Researcher: A tryptophan sits among leucines and isoleucines on a largely helical face of our target, a PIN domain-containing protein from Cyanophyceae. What can a nanobody make of that site?

The target sequence: MKAIFADTFYWIALINSRDTWHLRAIEVSQELSNSPLIISDGIIDELFAYSSKRGDLMRLKVSELYKIFLKDPNIQIIFYTPEIRQKGIDLYEQRPDKGYSLVDCISMVIMKEIGISEVLTNDKHFAQEGFTILFPE

The starting nanobody: QVQLVESGGALVQPGGSLRLSCAASGFTDFILFERWYRQAPGKEREWVAGMLITGVFKSYEDSVKGRFTISRDDARNTVYLQMNSLKPEDTAVYYCNVIDDEIYWGQGTQVTVSS

A model of the two together, with the target as the first chain:
Amino acid sequence: MKAIFADTFYWIALINSRDTWHLRAIEVSQELSNSPLIISDGIIDELFAYSSKRGDLMRLKVSELYKIFLKDPNIQIIFYTPEIRQKGIDLYEQRPDKGYSLVDCISMVIMKEIGISEVLTNDKHFAQEGFTILFPE
Amino acid sequence: QVQLVESGGALVQPGGSLRLSCAASGFTDFILFERWYRQAPGKEREWVAGMLITGVFKSYEDSVKGRFTISRDDARNTVYLQMNSLKPEDTAVYYCNVIDDEIYWGQGTQVTVSS
């Protein structure tokens, strides 16, 4: 099974029932067929930031999701190193006319380095860099 | 109204097996998080196992990994905890828990592992 990068968009769509992508994210999840999922420190930090002011229930959901990230054998967390962060910053600087966040840039660096091409996101920035987005429309 | 009712708790010998059930009522087809917790006498309630999106993702506390299995029967809307190779340290009241639009707890079922 080829690994898939799971962007912050995907996890938010799953845990927020009011997200317009909620039902689609559930369907996609059921079709993953034990494909390994890759996430990073940055994705985890974005999830906790997202939930921090959205009430006790959303905060609990992100905490429970993190427990799954730590324990599910099909999910691998890639921790930032100074080298990976610098490569992300280099990409950020090389695309001055794009609206890429640093987290997106580091995600793209991780994907290139470990050889994965598919990402659970609707963010066209990944498609612009040659990746296959799994929520195209 | 949503309700969770656990069953299957019993007295068993060390090395034995039990299957706990948590019957859910009042839910729709989709339940986001389904979990088992346990509480031993004099201790705080602790997480045992969980699953997301009816089993797409599963997780286990280290001390039960390889011995316990969380699962569900969609037709019966029931969550299970299969417990194998039971130890005296597994003695506790076991609670099922659901996180969806609210947090729901069952009443608990007693598991006692003793010779």
């Amino acid at each position: 099974m080829k690994a898939i990068f799971a962007d912050t968009f995907y996890w938010i769509a799953l845990i927020n029932s009011r997200d317009t992508w909620h039902l689609r994210a559930i369907e996609v999840s059921q079709e993953l067929s034990n494909s390994p999922l890759i996430i990073s420190d940055g994705i985890i930090d974005e999830l906790f930031a997202y939930s921090s002011k959205r009430g006790d229930l959303m905060r609990l959901k992100v905490s429970e999701l993190y427990k799954i990230f730590l324990k599910d054998p099909n999910i691998q967390i890639i921790f930032y190193t100074p080298e990976i962060r610098q490569k992300g910053i280099d990409l950020y600087e090389q695309r001055p006319d794009k609206g890429y966040s640093l987290v997106d840039c580091i995600s793209m660096v991780i994907m290139k380095e470990i050889g994965i091409s598919e990402v659970l996101t609707n963010d066209k920035h990944f498609a612009q860099e040659g990746f296959t987005i799994l929520f195209p429309e | 109204q949503v309700q969770l009712v656990e069953s299957g708790g019993a007295l068993v010998q060390p090395g034995g097996s039990l299957r706990l059930s948590c019957a859910a009522s009042g839910f729709t087809d989709f339940i986001l998080f389904e979990r088992w917790y346990r509480q031993a006498p004099g201790k705080e309630r602790e997480w045992v196992a969980g699953m997301l999106i009816t089993g797409v993702f599963k997780s286990y506390e280290d001390s039960v990994k390889g011995r316990f299995t969380i699962s569900r029967d969609d037709a019966r809307n029931t969550v299970y905890l299969q417990m194998n190779s039971l130890k005296p340290e597994d003695t506790a009241v076991y609670y099922c828990n659901v996180i969806d639009d609210e947090i729901y707890w069952g009443q608990g079922t007693q598991v006692t592992v003793s010779s």

Modeller: All the structures and binding outcomes here are computed estimates, and none has been measured. Numbering runs sequentially along each chain, without an antibody scheme. Mutations are always in the binder, and each variant is compared with the template, the best design so far.

Researcher: What consequence do alanine in place of Ile99 and tyrosine in place of Ile103 have for binding?

Modeller: Predicted binding becomes far weaker, so the template stays. In CDR3, Ile99 lies against the target's Leu60, Lys61 and Glu64, whereas alanine makes no lasting contact. Tyr103 keeps the isoleucine's target partners, Leu57 and Leu60, so the lost bulk at 99 is the likelier cause.

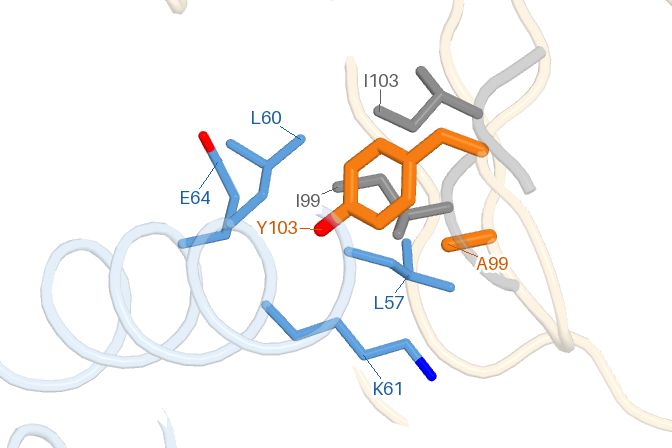
Tyrosine in place of Ile103 and alanine in place of Ile99, with old side chains gray, new ones orange, and the target's Leu57, Leu60, Lys61 and Glu64 blue. Dashes in these pictures mark polar contacts in a single prediction; the text goes by what most predictions agree on, which may be fewer bonds.

Researcher: What do isoleucine in place of Leu32 and leucine in place of Ile99 do to binding?

Modeller: They strengthen it in the prediction, and this becomes the template. In CDR1, residue 32 keeps the target's Ile15 but trades Leu14 and Lys61 for His22. Leu99 holds the target's Leu60 and Lys61 while leaving Glu64. The binder's Phe30 and Ile53 also gain the target's Leu23 and Ile26 respectively, so these reshaped hydrophobic side chains may let the loops settle better.

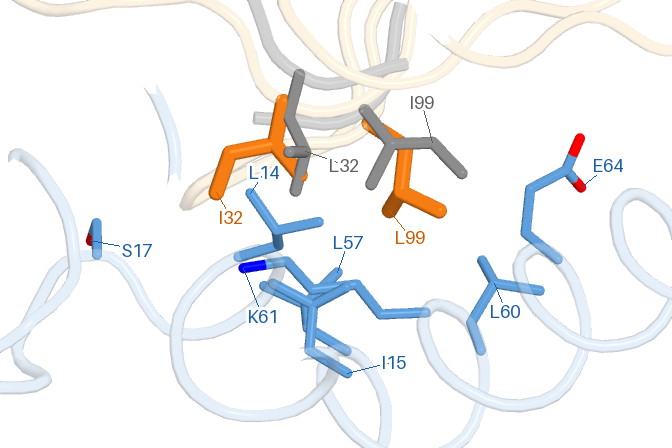
Leucine in place of Ile99 and isoleucine in place of Leu32, with target residues including Leu14, Ile15, Leu60 and Lys61.

Researcher: Would you keep or drop a variant with tyrosine in place of Phe33, lysine in place of Arg35 and arginine in place of Ile103?

Modeller: Drop it; modelled binding suffers badly. Tyr33 gains a hydrogen bond to the target's Lys61 backbone but loses Ile68. Lys35 lacks the arginine's salt bridge to target Glu64, which Arg103 takes over while shifting from Leu57 to Leu60. The new polar links apparently don't compensate, though no single mutation can be blamed.

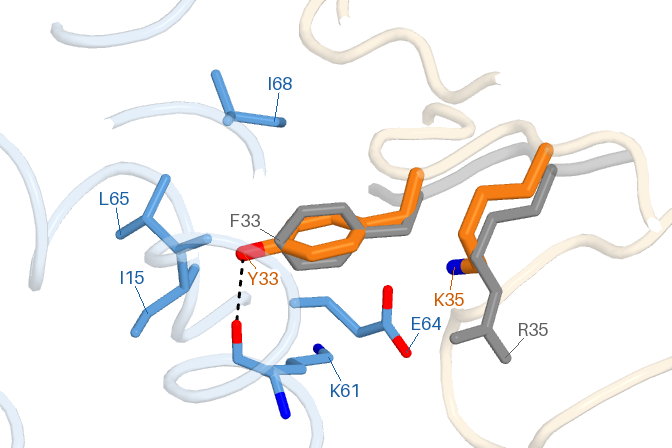
Tyrosine in place of Phe33 and lysine in place of Arg35, with the target's Ile15, Lys61, Glu64, Leu65 and Ile68.

Researcher: How do methionine in place of Leu52, threonine in place of Lys58 and glycine in place of Glu102 affect recognition of the target?

Modeller: Predicted recognition improves, and all three enter the template. In CDR2, Leu52 meets only the target's Ile68, while the longer, flexible methionine also reaches Leu14 and Leu65. That better filling of a hydrophobic patch is a plausible but unisolated cause. Thr58 preserves a backbone hydrogen bond to target Asp72, and residue 102 only grazes target Leu57 either way.

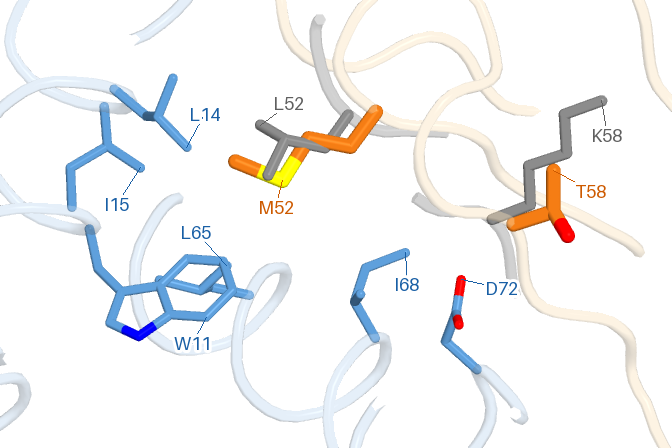
Methionine in place of Leu52 and threonine in place of Lys58, with target residues including Leu14, Leu65, Ile68 and Asp72.

Researcher: With leucine in place of Arg35, threonine in place of Val56 and aspartate in place of Ile103, is the binder tighter or looser?

Modeller: Much looser, by prediction, so the template stands. Leu35 still touches the target's Glu64 but cannot form a salt bridge. The more polar Thr56 mostly gives up valine's contact with target Ser29 and Gln30, and Asp103 only brushes target Leu60. The binder's Asp100 also loses its backbone hydrogen bond to target Lys61.

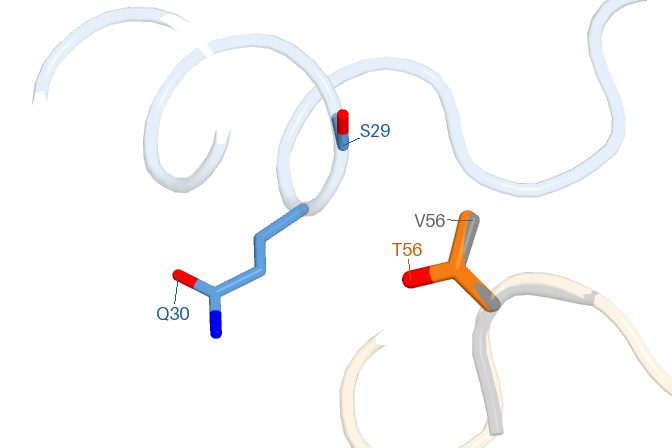
Threonine in place of Val56, with the target's Ser29 and Gln30.

Researcher: What follows from leucine in place of Arg35, alanine in place of Thr54 and aspartate in place of Ile103?

Modeller: Computed binding becomes stronger, making this the template. The salt bridge from Arg35 goes again, but framework Tyr37 now hydrogen-bonds to the target's Glu64, and Asp103 retains isoleucine's contact with target Leu60. Ala54 gives up only a faint touch on target Gln30. Since the previous variant shares two of these mutations, the difference points to keeping Val56, gaining Ala54, or both.

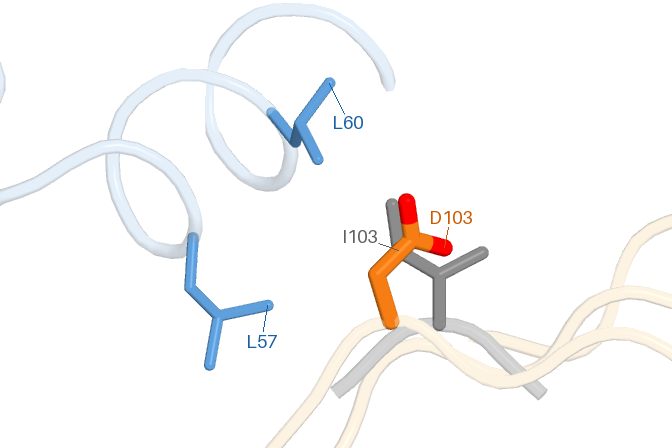
Aspartate in place of Ile103, with the target's Leu57 and Leu60.

Researcher: What do lysine in place of Phe57, histidine in place of Thr58 and isoleucine in place of Leu99 do to binding?

Modeller: They weaken it sharply in the model, and are left behind. The Phe57 ring in CDR2 nestles among the target's Trp11, Leu37, Ile68, Asp72 and Ile75, of which lysine keeps only Leu37. His58 and Ile99 preserve their predecessors' contacts, so I suspect the exchange of a ring for a charged chain in a mostly hydrophobic pocket.

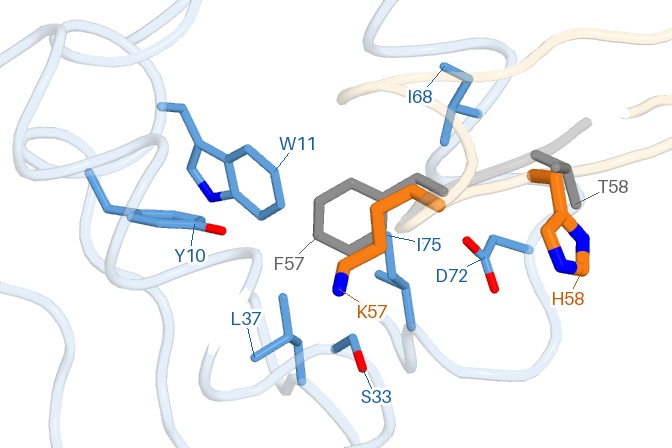
Lysine in place of Phe57 and histidine in place of Thr58, with target residues including Trp11, Leu37, Ile68, Asp72 and Ile75.

Researcher: Keep or drop alanine in place of Ser59 with isoleucine in place of Leu99?

Modeller: Either way; predicted binding hardly shifts, so the template stays. Ala59 meets the target's Ile68 and Lys71 just as serine does, suggesting the hydroxyl is dispensable. Isoleucine, like leucine in this template, covers the target's Leu60, Lys61 and Glu64, which makes it an unlikely culprit in the previous variant.

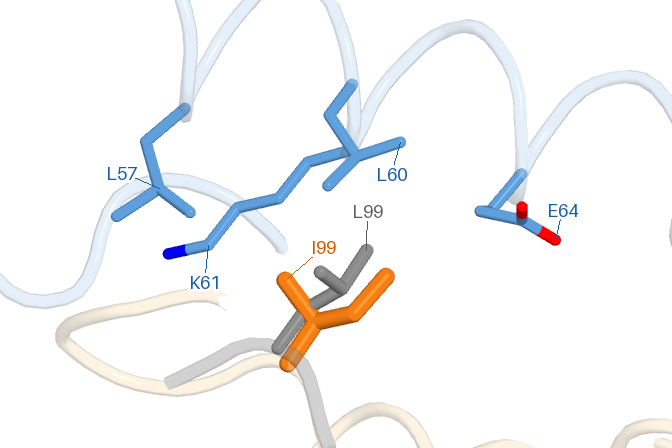
Isoleucine in place of Leu99, with the target's Leu57, Leu60, Lys61 and Glu64.

Researcher: Help me understand how leucine in place of Phe30, proline in place of Phe33 and arginine in place of Gly102 affect recognition.

Modeller: Predicted recognition suffers severely, and the template is unchanged. No reliable bound arrangement emerges, so the new contacts are unknown. Gone are the Phe30 ring on target Ile26 and the Phe33 ring against target Ile15, Lys61, Glu64 and Leu65. Proline may also distort CDR1, and Arg102 adds bulk where glycine has none.

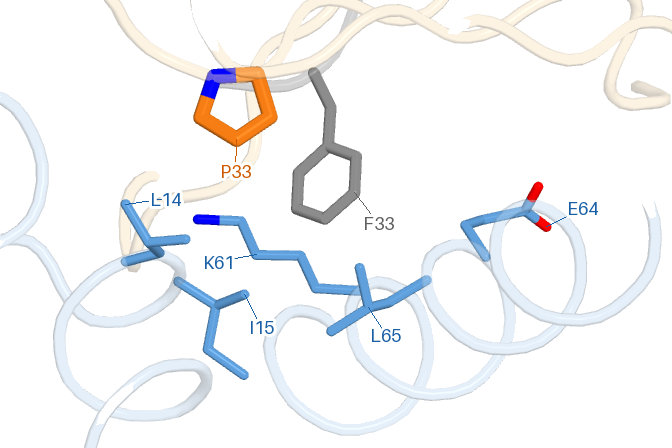
Proline in place of Phe33, with the target's Leu14, Ile15, Lys61, Glu64 and Leu65.

Researcher: Is the variant with asparagine in place of Val56 and valine in place of Asp103 tighter or looser than the template?

Modeller: Looser, as modelled, so it isn't carried forward. Asn56 leaves the target's Ser29 and Gln30 and only skims Asp72, while the binder's Ile53 loses Ser29 too. Val103 has little of aspartate's contact with target Leu60. As with threonine, a polar residue at 56 seems to sit poorly, though position 103 could contribute.

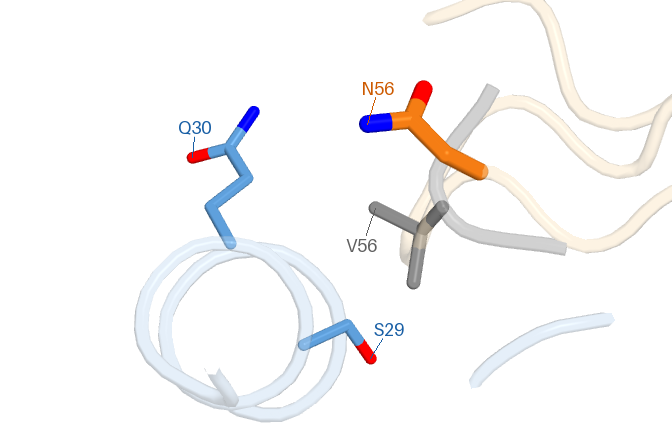
Asparagine in place of Val56, with the target's Ser29 and Gln30.

Researcher: What consequence do valine in place of Phe57 and tryptophan in place of Ser59 have?

Modeller: Binding is expected to become far weaker, and the template remains. Valine is hydrophobic but short, keeping only target Asp72 from the ring's pocket. Trp59 adds target Lys67, but framework Trp47 loses that same residue, and the backbone bond from Thr58 to target Asp72 disappears. An emptied pocket and crowding nearby could both matter.

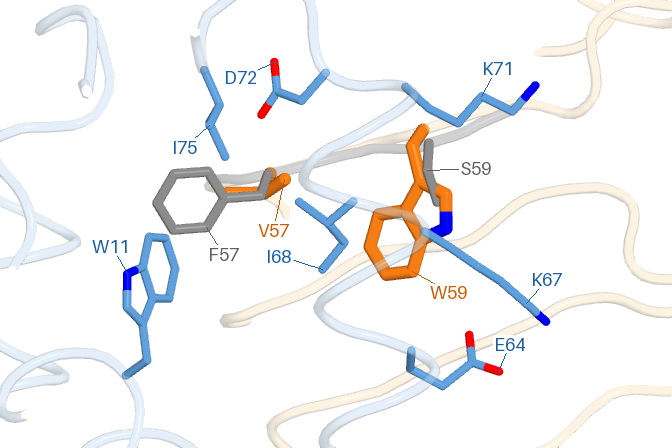
Valine in place of Phe57 and tryptophan in place of Ser59, with target residues including Trp11, Lys67, Ile68 and Asp72.

Researcher: What do leucine in place of Gly50, arginine in place of Ile53 and tryptophan in place of Phe57 do to binding?

Modeller: They greatly weaken predicted binding, so none is kept. Leu50 reaches the target's Glu64 and Ile68, and Trp57 adds Tyr10 and Leu14 while losing Asp72. However, Arg53 abandons isoleucine's hold on target Leu14 and Ser29, and the binder's Val56 slips off Ser29 and Gln30. The added bulk may displace CDR2, but tryptophan alone can't be judged.

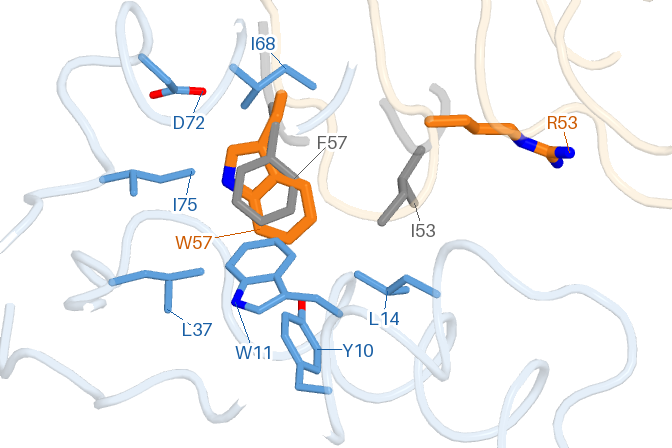
Tryptophan in place of Phe57 and arginine in place of Ile53, with target residues including Tyr10, Trp11, Leu14 and Asp72.

Researcher: Would you keep leucine in place of Met52, lysine in place of Val56 and glycine in place of Asp100?

Modeller: Drop them; computed binding suffers. Leu52 loses methionine's contact with target Leu14 and only grazes Leu65. Lys56 keeps target Ser29 and hydrogen-bonds to the target's backbone at Leu32 and Ser33, but leaves Gln30. Gly100 retains the backbone bond to target Lys61, so the losses at 52 and 56 look more relevant.

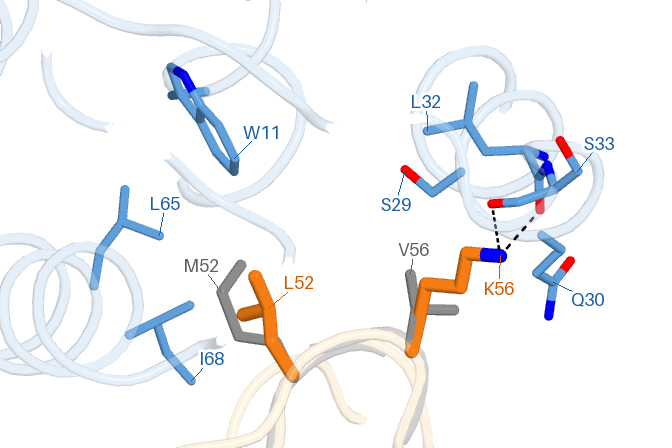
Lysine in place of Val56 and leucine in place of Met52, with target residues including Ser29, Gln30, Leu32, Ser33 and Leu65.

Researcher: How is recognition affected by glutamine in place of Ile32, lysine in place of Phe57 and aspartate in place of Thr58?

Modeller: It suffers heavily in the prediction, leaving the template as it is. The model finds no trustworthy docking, so I can only describe what is removed. Ile32 rests on the target's His22 and Ile26, and Phe57 fills the pocket by Trp11. Making both polar plausibly undermines CDR1 and CDR2 together, while the effect of Asp58 is unclear.

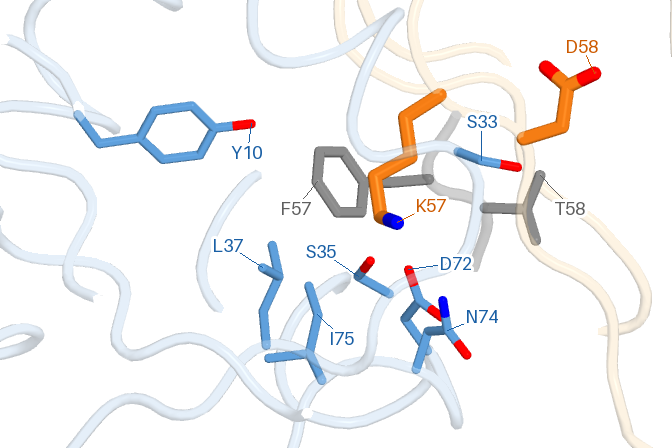
Lysine in place of Phe57 and aspartate in place of Thr58, with target residues including Leu37, Asp72 and Ile75.

Researcher: With valine in place of Ile53 and lysine in place of Phe57, is the binder tighter or looser?

Modeller: Far looser, by prediction, so the template holds. Lys57 hydrogen-bonds to the target's Ser33 backbone and touches Ile68, Asp72 and Ile75, but misses Trp11 and Leu37. The shorter Val53 loses target Leu14 and Ser29, and the binder's Val56 also comes away. A hydrogen bond seems poor payment for so much lost packing.

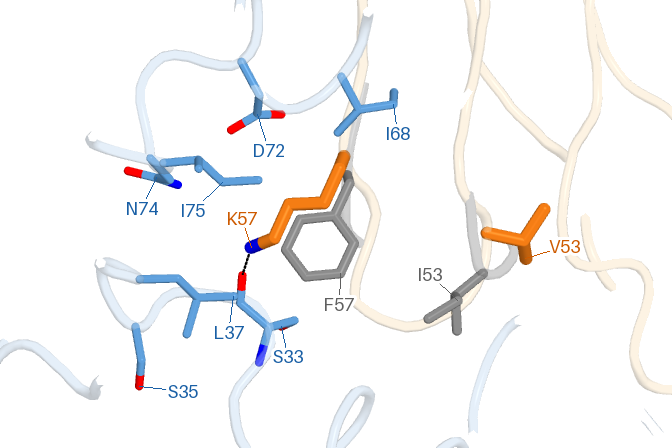
Lysine in place of Phe57 and valine in place of Ile53, with target residues including Ser33, Leu37, Ile68, Asp72 and Ile75.

Researcher: Which design comes out best overall?

Modeller: The template carrying Ile32, Leu35, Met52, Ala54, Thr58, Leu99, Gly102 and Asp103. It is predicted to bind far better than the start, with a confidently modelled interface.

Its sequence: QVQLVESGGALVQPGGSLRLSCAASGFTDFIIFELWYRQAPGKEREWVAGMMIAGVFTSYEDSVKGRFTISRDDARNTVYLQMNSLKPEDTAVYYCNVLDDGDYWGQGTQVTVSS

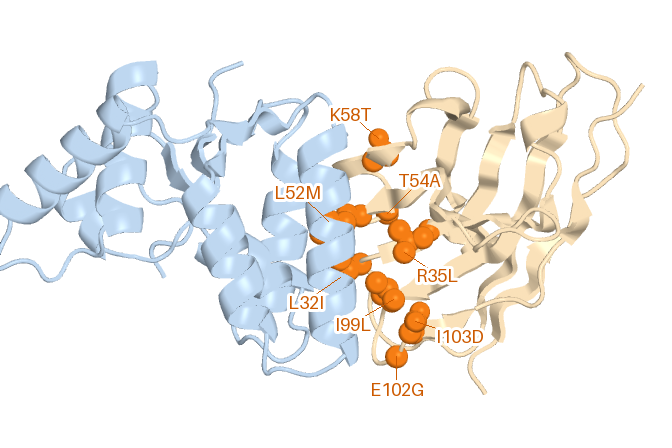
The whole final complex, with the target pale blue, the binder pale orange and side chains that differ from the start as orange spheres.

Researcher: What does this target want from a binder?

Modeller: The predictions favor well-fitted hydrophobic side chains, though mutations always come in groups, so individual preferences are inferred. In CDR2, that means phenylalanine at 57 in the pocket by target Trp11, methionine at 52 reaching Leu14 and Leu65, and isoleucine at 53 and valine at 56 near Ser29. In CDR1, they favor keeping Phe30 and Phe33, with isoleucine at 32 against target His22 and Ile26. In CDR3, position 99 suits leucine or isoleucine over target Leu60 and Lys61.

Polar support comes from the binder's backbone at 58 and 100, from Tyr37 bonding to target Glu64 and Lys67, and from Asp62 pairing with target Lys71. The salt bridge at 35 appears dispensable. The predictions discourage shrinking 53, 57 or 99, putting polar or charged side chains at 53, 56 or 57, and crowding bulky residues into CDR2, even when they bring new contacts.